Designing a minibinder against L-dopachrome isomerase

The target is L-dopachrome isomerase from Protostomia.

Target sequence: MPLFRIETNVPKSKVPDDFLKTTSKLIAKVLSKPESYCAVLIVPEQMMSFGGSTEPTGQASLMSIGQLGVAQNKVISAALFKHIEETLGIPQNRMYITFTDSPTSVVGYQGTTFHEIFG

Starting binder sequence: SEEEEAELLEEQIEELLEEALRLAKQSPEYMKIYRRFYNVFMVMKKNGQSDKYKALKDGLKAFLDYLNSGGDPAKKAIVEKKLKKLIQSAI

Predicted complex (target, then binder):
Amino acid sequence: MPLFRIETNVPKSKVPDDFLKTTSKLIAKVLSKPESYCAVLIVPEQMMSFGGSTEPTGQASLMSIGQLGVAQNKVISAALFKHIEETLGIPQNRMYITFTDSPTSVVGYQGTTFHEIFG
Amino acid sequence: SEEEEAELLEEQIEELLEEALRLAKQSPEYMKIYRRFYNVFMVMKKNGQSDKYKALKDGLKAFLDYLNSGGDPAKKAIVEKKLKKLIQSAI
Repeated sequence: MPLFRIETNVPKSKVPDDFLKTTSKLIAKVLSKPESYCAVLIVPEQMMSFGGSTEPTGQASLMSIGQLGVAQNKVISAALFKHIEETLGIPQNRMYITFTDSPTSVVGYQGTTFHEIFG
Repeated sequence: SEEEEAELLEEQIEELLEEALRLAKQSPEYMKIYRRFYNVFMVMKKNGQSDKYKALKDGLKAFLDYLNSGGDPAKKAIVEKKLKKLIQSAI
């Protein structure tokens, strides 16, 4: 279960048509997880600033049940920042990505939690 | 071939699960752990994660060792650590 969300001031017209597809595959790859549990959201055209500037910026989060940690997050961060810069044009020094390692008990799925399904 | 190896590993996992079920039926606590391994296997099959079958087989062997020990707490701890890693890689 990975959940990736990005909010940006980049116009919708500048978001690649395949952004959701390419991002979902990247998330599955960098976490070594099946894509069938990956979820991706982009929210373009938001009123945002970074460092007092309204130049292109973003705010992103990646939540996952495991497969996150000090060493892993460095590798994942490098891949995500590169991907976002290449696809959305956001410089790597103008956004933050937060990483949240979640237990199975805090993620609902199919009317229950992953804890009830898997422990 | 990789396909033949995956099919062999899958059959071995099924055999280990059958043996584990037979032993685990004796206790609700054992059955809870059994169901977690079963659910991981089903998800791995559904998502084509045969590259993870060796780790699943290793975890099931540790579970059988725990069951055969009559509930050794040190063996339980090994099983829980392996199962946690399996779950995190499968979902």

Nothing here is measured: every structure and outcome is a computer prediction.

1. The way I see it, R36K with Q49E is a predicted loss for binding against the starting design, our first incumbent. In the incumbent, binder Arg36 on helix 2 lies against target Phe118 and hydrogen-bonds to its backbone, while binder Gln49, in a loop, rests on target Pro34. The mutant cannot be placed reliably on the target. Lysine's shorter reach or a new charge beside the proline could be responsible, and neither mutation is kept.

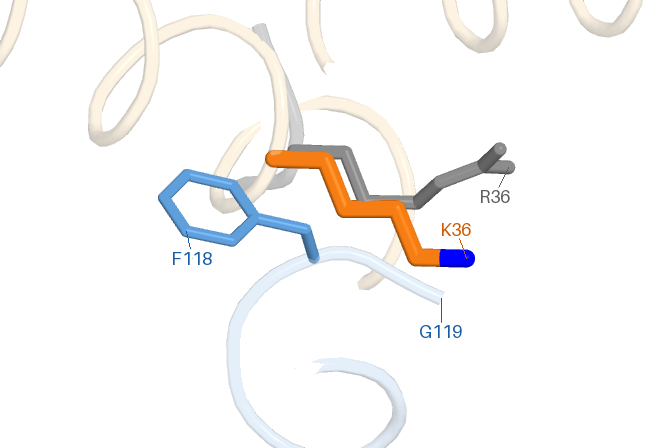
R36K is shown near target Phe118 and Gly119, with the old side chain gray, the new one orange and the target's residues blue. Throughout, dashed lines are the polar contacts of just the one model drawn; the text counts only contacts that most of the models share.

2. According to the prediction, I91R makes the binder far worse at holding the target. Ile91, the binder's last residue, nestles against target Tyr37, Phe114 and Phe118, and its backbone hydrogen-bonds to that of target Met1. With arginine, no dependable complex emerges. A long, charged side chain is probably a poor match for these aromatic rings, and Ile91 stays.

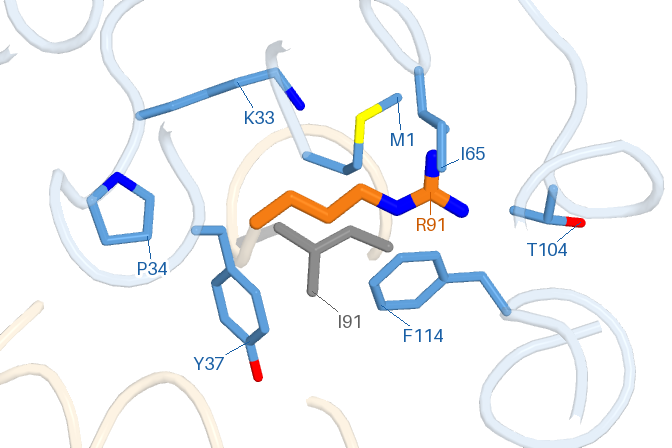
I91R is overlaid on the incumbent's pose near target Met1, Tyr37, Ile65 and Phe114.

3. Here's the takeaway for N39R with V40T: predicted binding holds steady. On binder helix 2, Arg39 does what Asn39 does, hydrogen-bonding to the backbone of target Ile117 and leaning on target Phe118. Both side chains are hydrogen-bond donors, which may explain the tolerance. Binder position 40 only grazes that phenylalanine as either valine or threonine. The incumbent is unchanged.

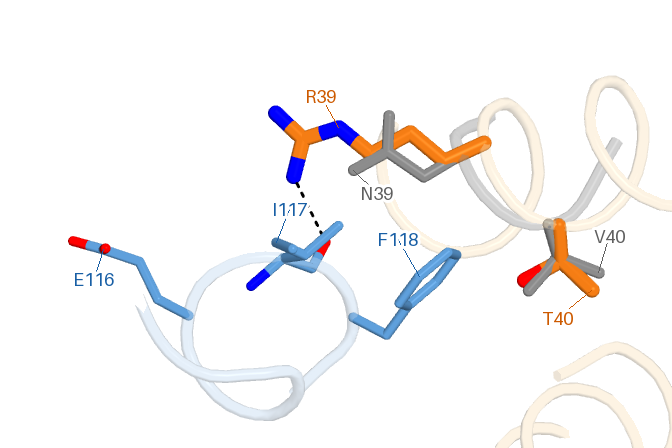
N39R and V40T are shown with target Glu116, Ile117 and Phe118.

4. As I see it, V43S with N47D is a non-event for predicted binding. On helix 2, binder Ser43 still meets target Phe118 and replaces valine's nonpolar contact with target Tyr37 by a hydrogen bond. Binder Asp47 gives up asparagine's hydrogen bond to target Ser36 and most of its contact with target Pro34. Meanwhile binder Lys46 settles against target Tyr37, and binder Gln49 leaves the proline. Gains and losses may cancel, and the pair is not adopted.

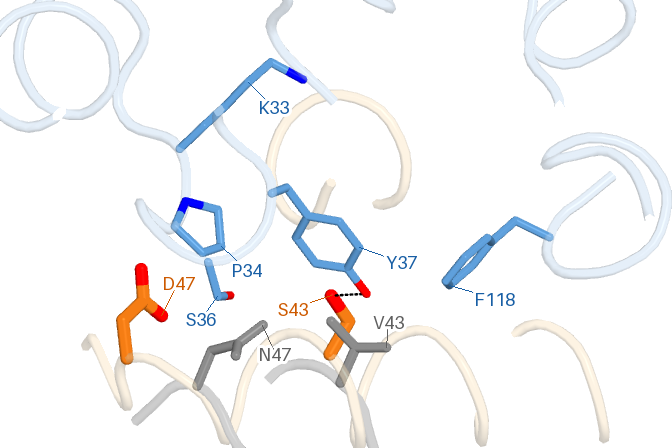
V43S and N47D are shown with target Pro34, Ser36, Tyr37 and Phe118.

5. According to the prediction, V43A makes the binder no better or worse at holding the target. Alanine's lone methyl group still reaches target Phe118 but falls short of target Tyr37. This suggests that valine's contact with the tyrosine adds little on balance in this setting. The incumbent keeps Val43.

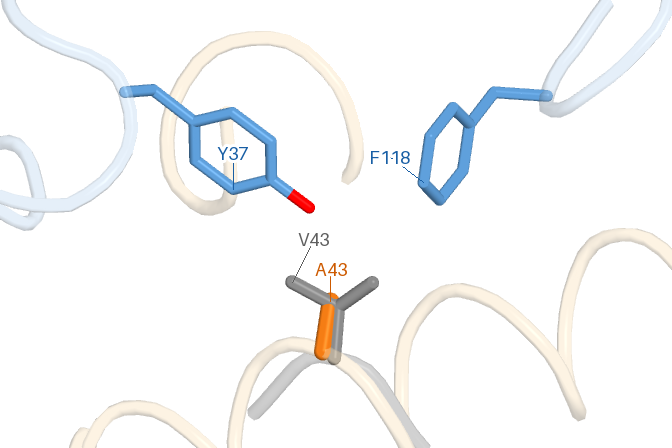
V43A is shown beside target Tyr37 and Phe118.

6. The takeaway for R36M with N47T is that modelled binding stays about level. Binder Met36 remains against target Phe118 and binder Thr47 against target Pro34, but the hydrogen bonds to the target's Phe118 backbone and Ser36 disappear. Such bonds must compete with water, so their net value here may be small. Neither mutation carries forward.

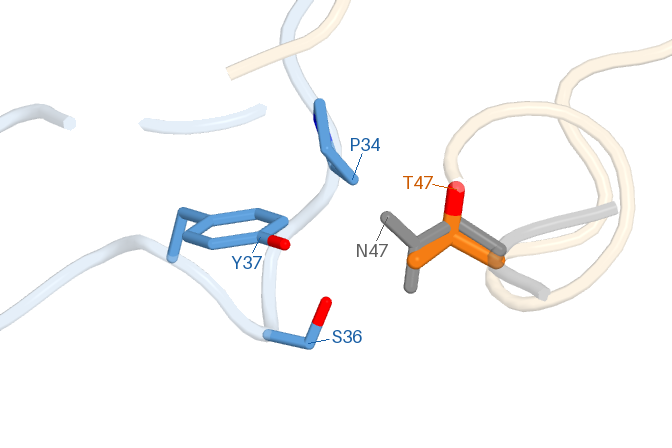
N47T is shown with target Pro34, Ser36 and Tyr37.

7. I read Q88M with I91L as a large predicted loss for binding. Binder Gln88, on helix 4, lies along target Ile65 and Gly66 and hydrogen-bonds through its backbone to target Lys33. The mutant has no trustworthy placement to compare. Leucine is about as hydrophobic as isoleucine but branches farther from the backbone, so shape may matter at binder position 91, though Q88M could equally be at fault. Both are dropped.

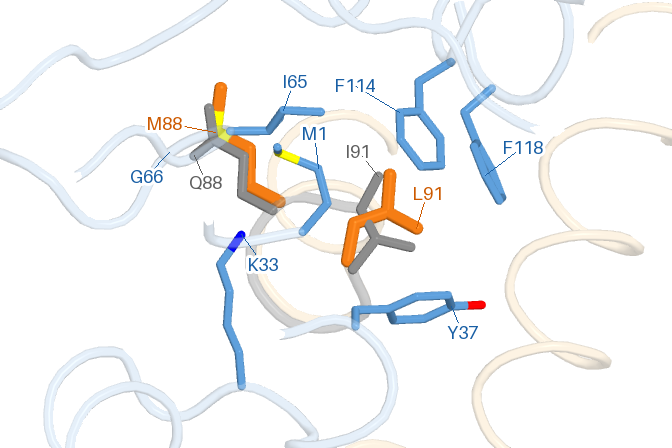
I91L and Q88M are shown with target Lys33, Tyr37, Ile65, Gly66, Phe114 and Phe118.

8. The prediction has I87V with I91Y making the binder much worse at holding the target. Binder Ile87, on helix 4, normally joins Ile91 against target Phe118, but the mutant's position on the target is uncertain. Valine may leave a gap, or tyrosine may crowd the aromatic patch. This design cannot separate the two, and the incumbent stands.

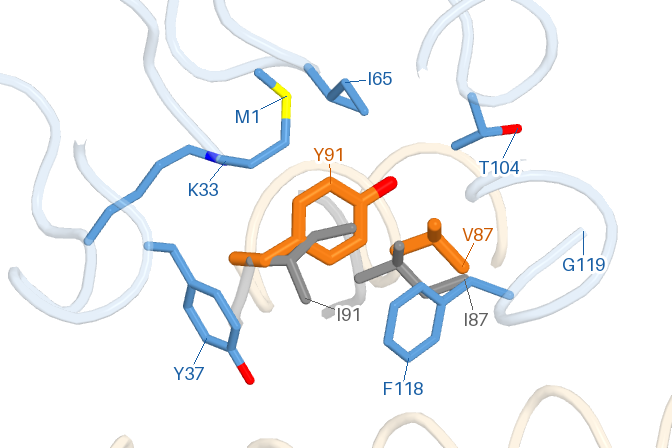
I91Y and I87V are shown with target Met1, Tyr37, Ile65 and Phe118.

9. Here's the takeaway for R36Y with Q49I: predicted binding improves. Binder Tyr36 forgoes arginine's hydrogen bond but spreads across target Ile117, Phe118 and Gly119. Binder Ile49 keeps the contact with target Pro34, now with a wholly nonpolar side chain, while binder Lys52 loses its hydrogen bond to the backbone of target Ser32. Better nonpolar coverage plausibly outweighs the lost bonds, although the credit belongs to the pair. This design becomes the incumbent.

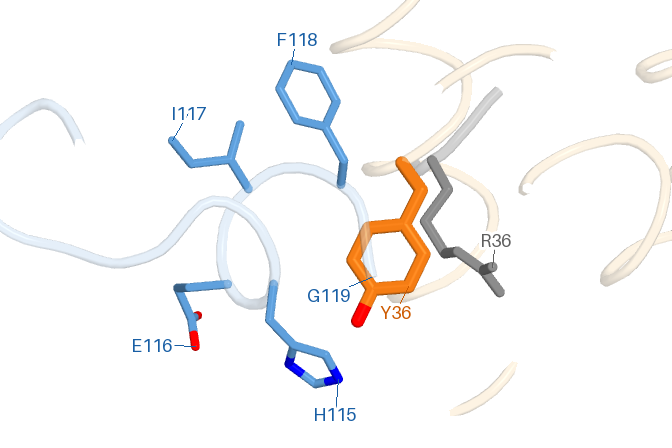
R36Y is shown alongside target residues His115 through Gly119.

10. The way I see it, V43A with A90I is a predicted gain for binding. Binder Ala43 again keeps target Phe118 and releases target Tyr37, and binder Ile90 on helix 4 only brushes target Pro34 and Tyr37, as alanine does. The new contacts arise elsewhere: binder Asn47 rests on target Ser36 and hydrogen-bonds to target Tyr37, and the backbone of binder Ile91 switches its hydrogen bond from target Met1 to Lys33. Since V43A alone is neutral in the starting design, the gain may come from a small resettling that needs A90I or the newer background. Both mutations join the incumbent.

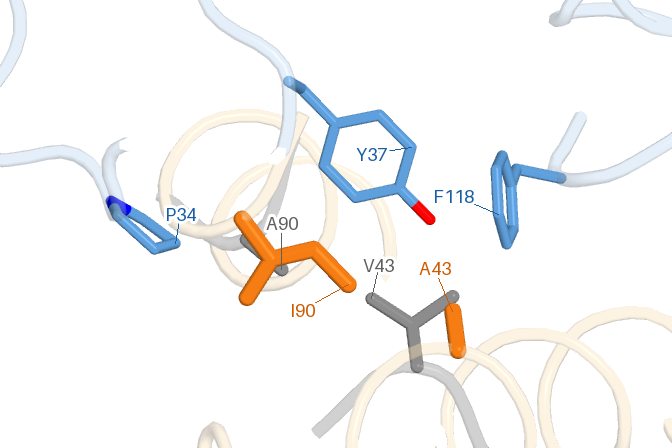
V43A and A90I are shown with target Pro34, Tyr37 and Phe118.

11. According to the prediction, N39I leaves the binder far less able to hold the target. Binder Asn39 touches target Ile117 and Phe118 and hydrogen-bonds to the former's backbone, whereas the mutant yields no reliable complex. Isoleucine's side chain cannot make that bond. Arginine keeps it and is tolerated in design 3, so I infer that this position needs a donor. Asn39 stays.

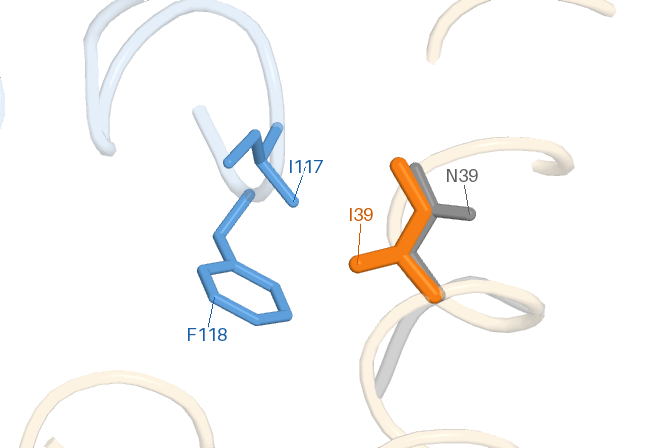
N39I is overlaid on the incumbent's pose beside target Ile117 and Phe118.

12. The takeaway for N47T with L83V is that computed binding deteriorates sharply. Binder Thr47 sits against target Pro34 and Tyr37, without asparagine's hydrogen bond to that tyrosine or its contact with target Ser36. On helix 4, binder Leu83 just reaches target Phe118, while the shorter valine makes no lasting contact. N47T is tolerated in design 6, so either L83V is costly or binder position 47 matters more in this background. The pair is discarded.

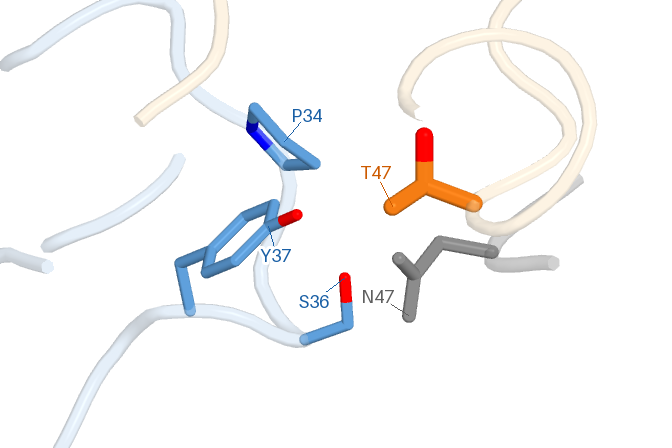
N47T is shown near target Pro34, Ser36 and Tyr37.

13. To my eye, S89T with I90W is a loss for predicted binding. On helix 4, binder position 89 skims target Ser32, Lys33 and Pro34 either way, but binder Trp90 now presses on target Pro34, Tyr37 and Phe118. Its neighbour Ile91 leaves target Ile65 and gains both contact and a backbone hydrogen bond with target Met1. The bulky ring may push the binder's tail out of a better seat, a reminder that added contact need not help. The incumbent remains.

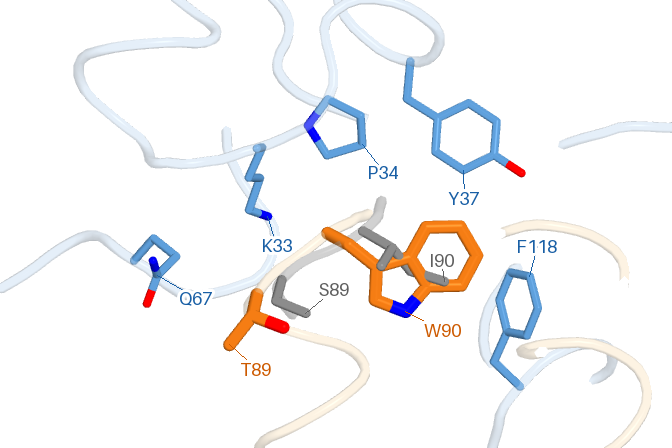
I90W and S89T are shown with target Lys33, Pro34, Tyr37 and Phe118.

14. According to the prediction, K46F with N47M makes the binder worse at holding the target. Binder Lys46 on helix 2 has only a glancing contact with target Gln110, and phenylalanine finds no consistent partner. Binder Met47 touches target Pro34 and Ser36 but lacks the hydrogen bond to target Tyr37. Losing hold of that tyrosine is a plausible cost, though K46F may contribute. Neither is retained.

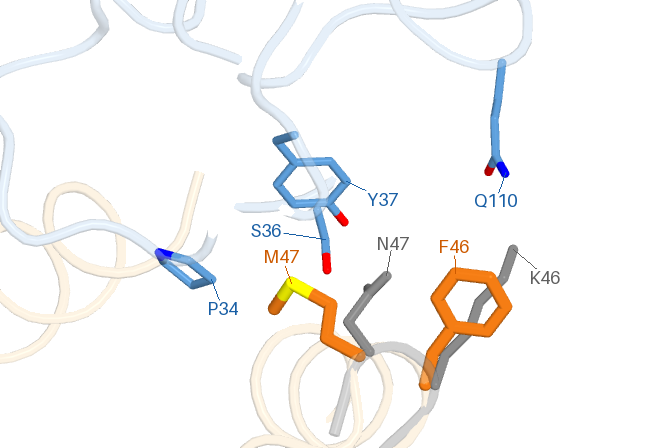
N47M and K46F are shown with target Pro34, Ser36, Tyr37 and Gln110.

15. Here's the takeaway for A43F with K52H: predicted binding deteriorates badly. Binder Ala43 sits directly against target Phe118, whereas binder Lys52 on helix 3 scarcely reaches target Ser32. The mutant finds no convincing bound arrangement. Valine, serine and alanine are all accommodated at binder position 43, so I suspect that phenylalanine is too large, although K52H is not tested alone. The incumbent stands.

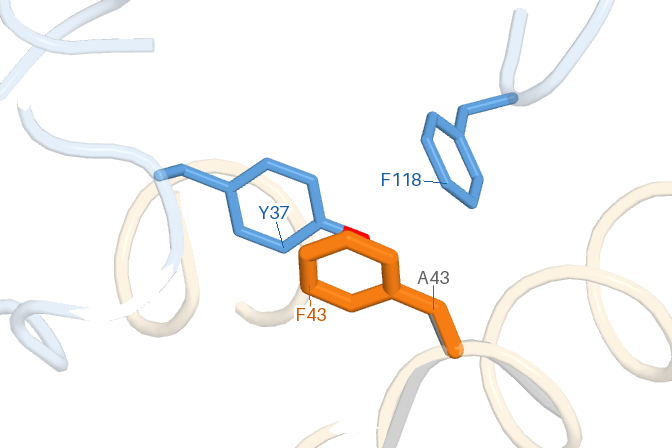
A43F is overlaid on the incumbent's pose beside target Tyr37 and Phe118.

16. The way I see it, L83H is a gain for modelled binding. Where binder Leu83 merely grazes target Phe118, histidine hydrogen-bonds to that residue's backbone. Its ring carries nitrogens that can engage a polar group for which leucine has nothing to offer. With only one mutation the credit is clear, and the new bond is the likely reason. His83 enters the incumbent.

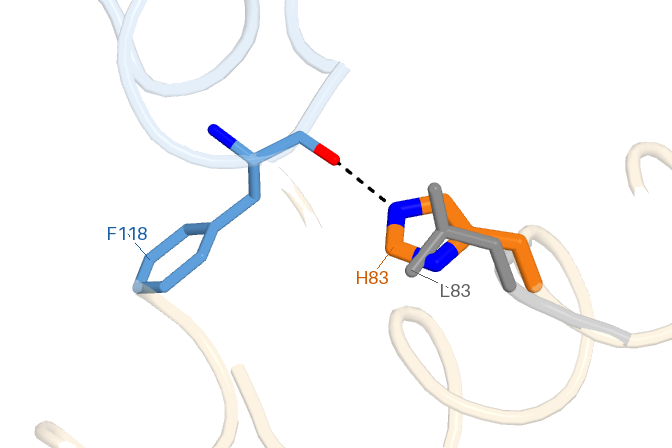
L83H is shown beside target Phe118.

17. The prediction says that I91M weakens the binder's hold on the target. Binder Met91 still meets target Tyr37, Phe114 and Phe118, but it loses target Ile65, and its backbone hydrogen bond moves from target Lys33 to Met1. The loss of Ile65 echoes design 13. Hydrophobicity alone seems insufficient here, and compact, branched isoleucine probably fits better than flexible methionine. Ile91 is kept.

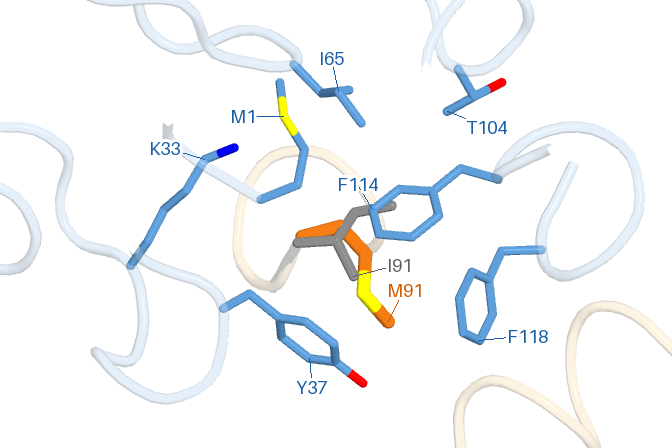
I91M is shown with target Met1, Lys33, Tyr37, Ile65, Phe114 and Phe118.

18. The takeaway for M44I with N47H is that predicted binding improves. In the current incumbent, binder Asn47 rests only on target Ser36, whereas histidine's flat ring covers target Tyr37 as well. Binder Ile90 also closes onto that tyrosine. Binder position 44, on helix 2, has no persistent target contact before or after. Fuller coverage of the tyrosine is the natural explanation, but M44I could help indirectly. Both mutations are carried forward.

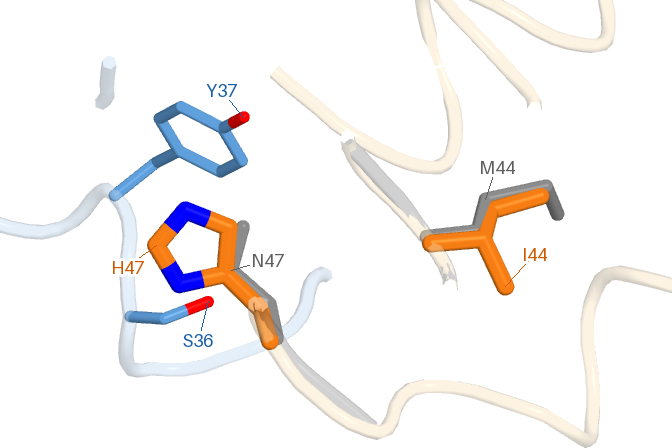
N47H and M44I are shown with target Ser36 and Tyr37.

19. According to the prediction, Y36M with K46Y makes the binder far worse at holding the target. Binder Met36 keeps target Phe118 and Gly119 but loses target Ile117, and binder Tyr46 gives up lysine's faint contact with target Gln110. Methionine may cover this stretch less well than a broad ring, and an aromatic residue at binder position 46 also accompanies the loss in design 14. These modest contact changes do not fully explain so large a drop. The pair is rejected.

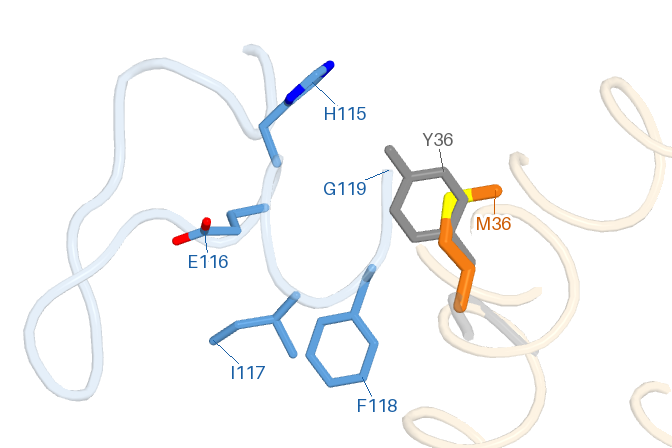
Y36M is shown alongside target residues His115 through Gly119.

The best design overall is design 18, which carries R36Y, V43A, M44I, N47H, Q49I, L83H and A90I. It is predicted to bind far better than the starting design, and its interface is modelled with confidence.

Final binder sequence: SEEEEAELLEEQIEELLEEALRLAKQSPEYMKIYRYFYNVFMAIKKHGISDKYKALKDGLKAFLDYLNSGGDPAKKAIVEKKHKKLIQSII

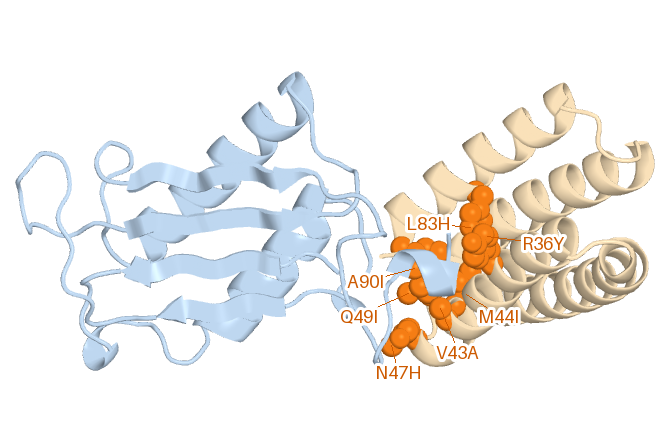
The whole final complex is shown with the target pale blue, the binder pale orange and the side chains that differ from the start as orange spheres.

What the predictions favor for this target is a binder that surrounds target Phe118 with nonpolar surface and offers hydrogen bonds to the nearby backbone. Binder Tyr36, Val40, Ala43, Ile87 and Ile91 supply the surface, with a broad ring apparently suiting position 36 and a small side chain position 43. Binder position 39 seems to need a donor for the backbone of target Ile117, either asparagine or arginine, and histidine at binder position 83 engages the backbone of target Phe118.

The predictions also favor covering target Pro34, Ser36 and Tyr37, here with nonpolar Ile49 and Ile90 and the ring of His47 on the binder, though each arrives with a partner mutation. Binder Gln88 links target Lys33, Ile65 and Gly66. At binder position 91, isoleucine reaches both the target's aromatic cluster and its Ile65, and every design that replaces it fares worse.

The clearest things to avoid are a charged or flexible replacement for binder Ile91 and a side chain that cannot hydrogen-bond at binder position 39. With less certainty, because the evidence comes from paired mutations, the predictions also disfavor large aromatic residues at binder positions 43, 46 and 90, and shortening position 83 or 87 to valine.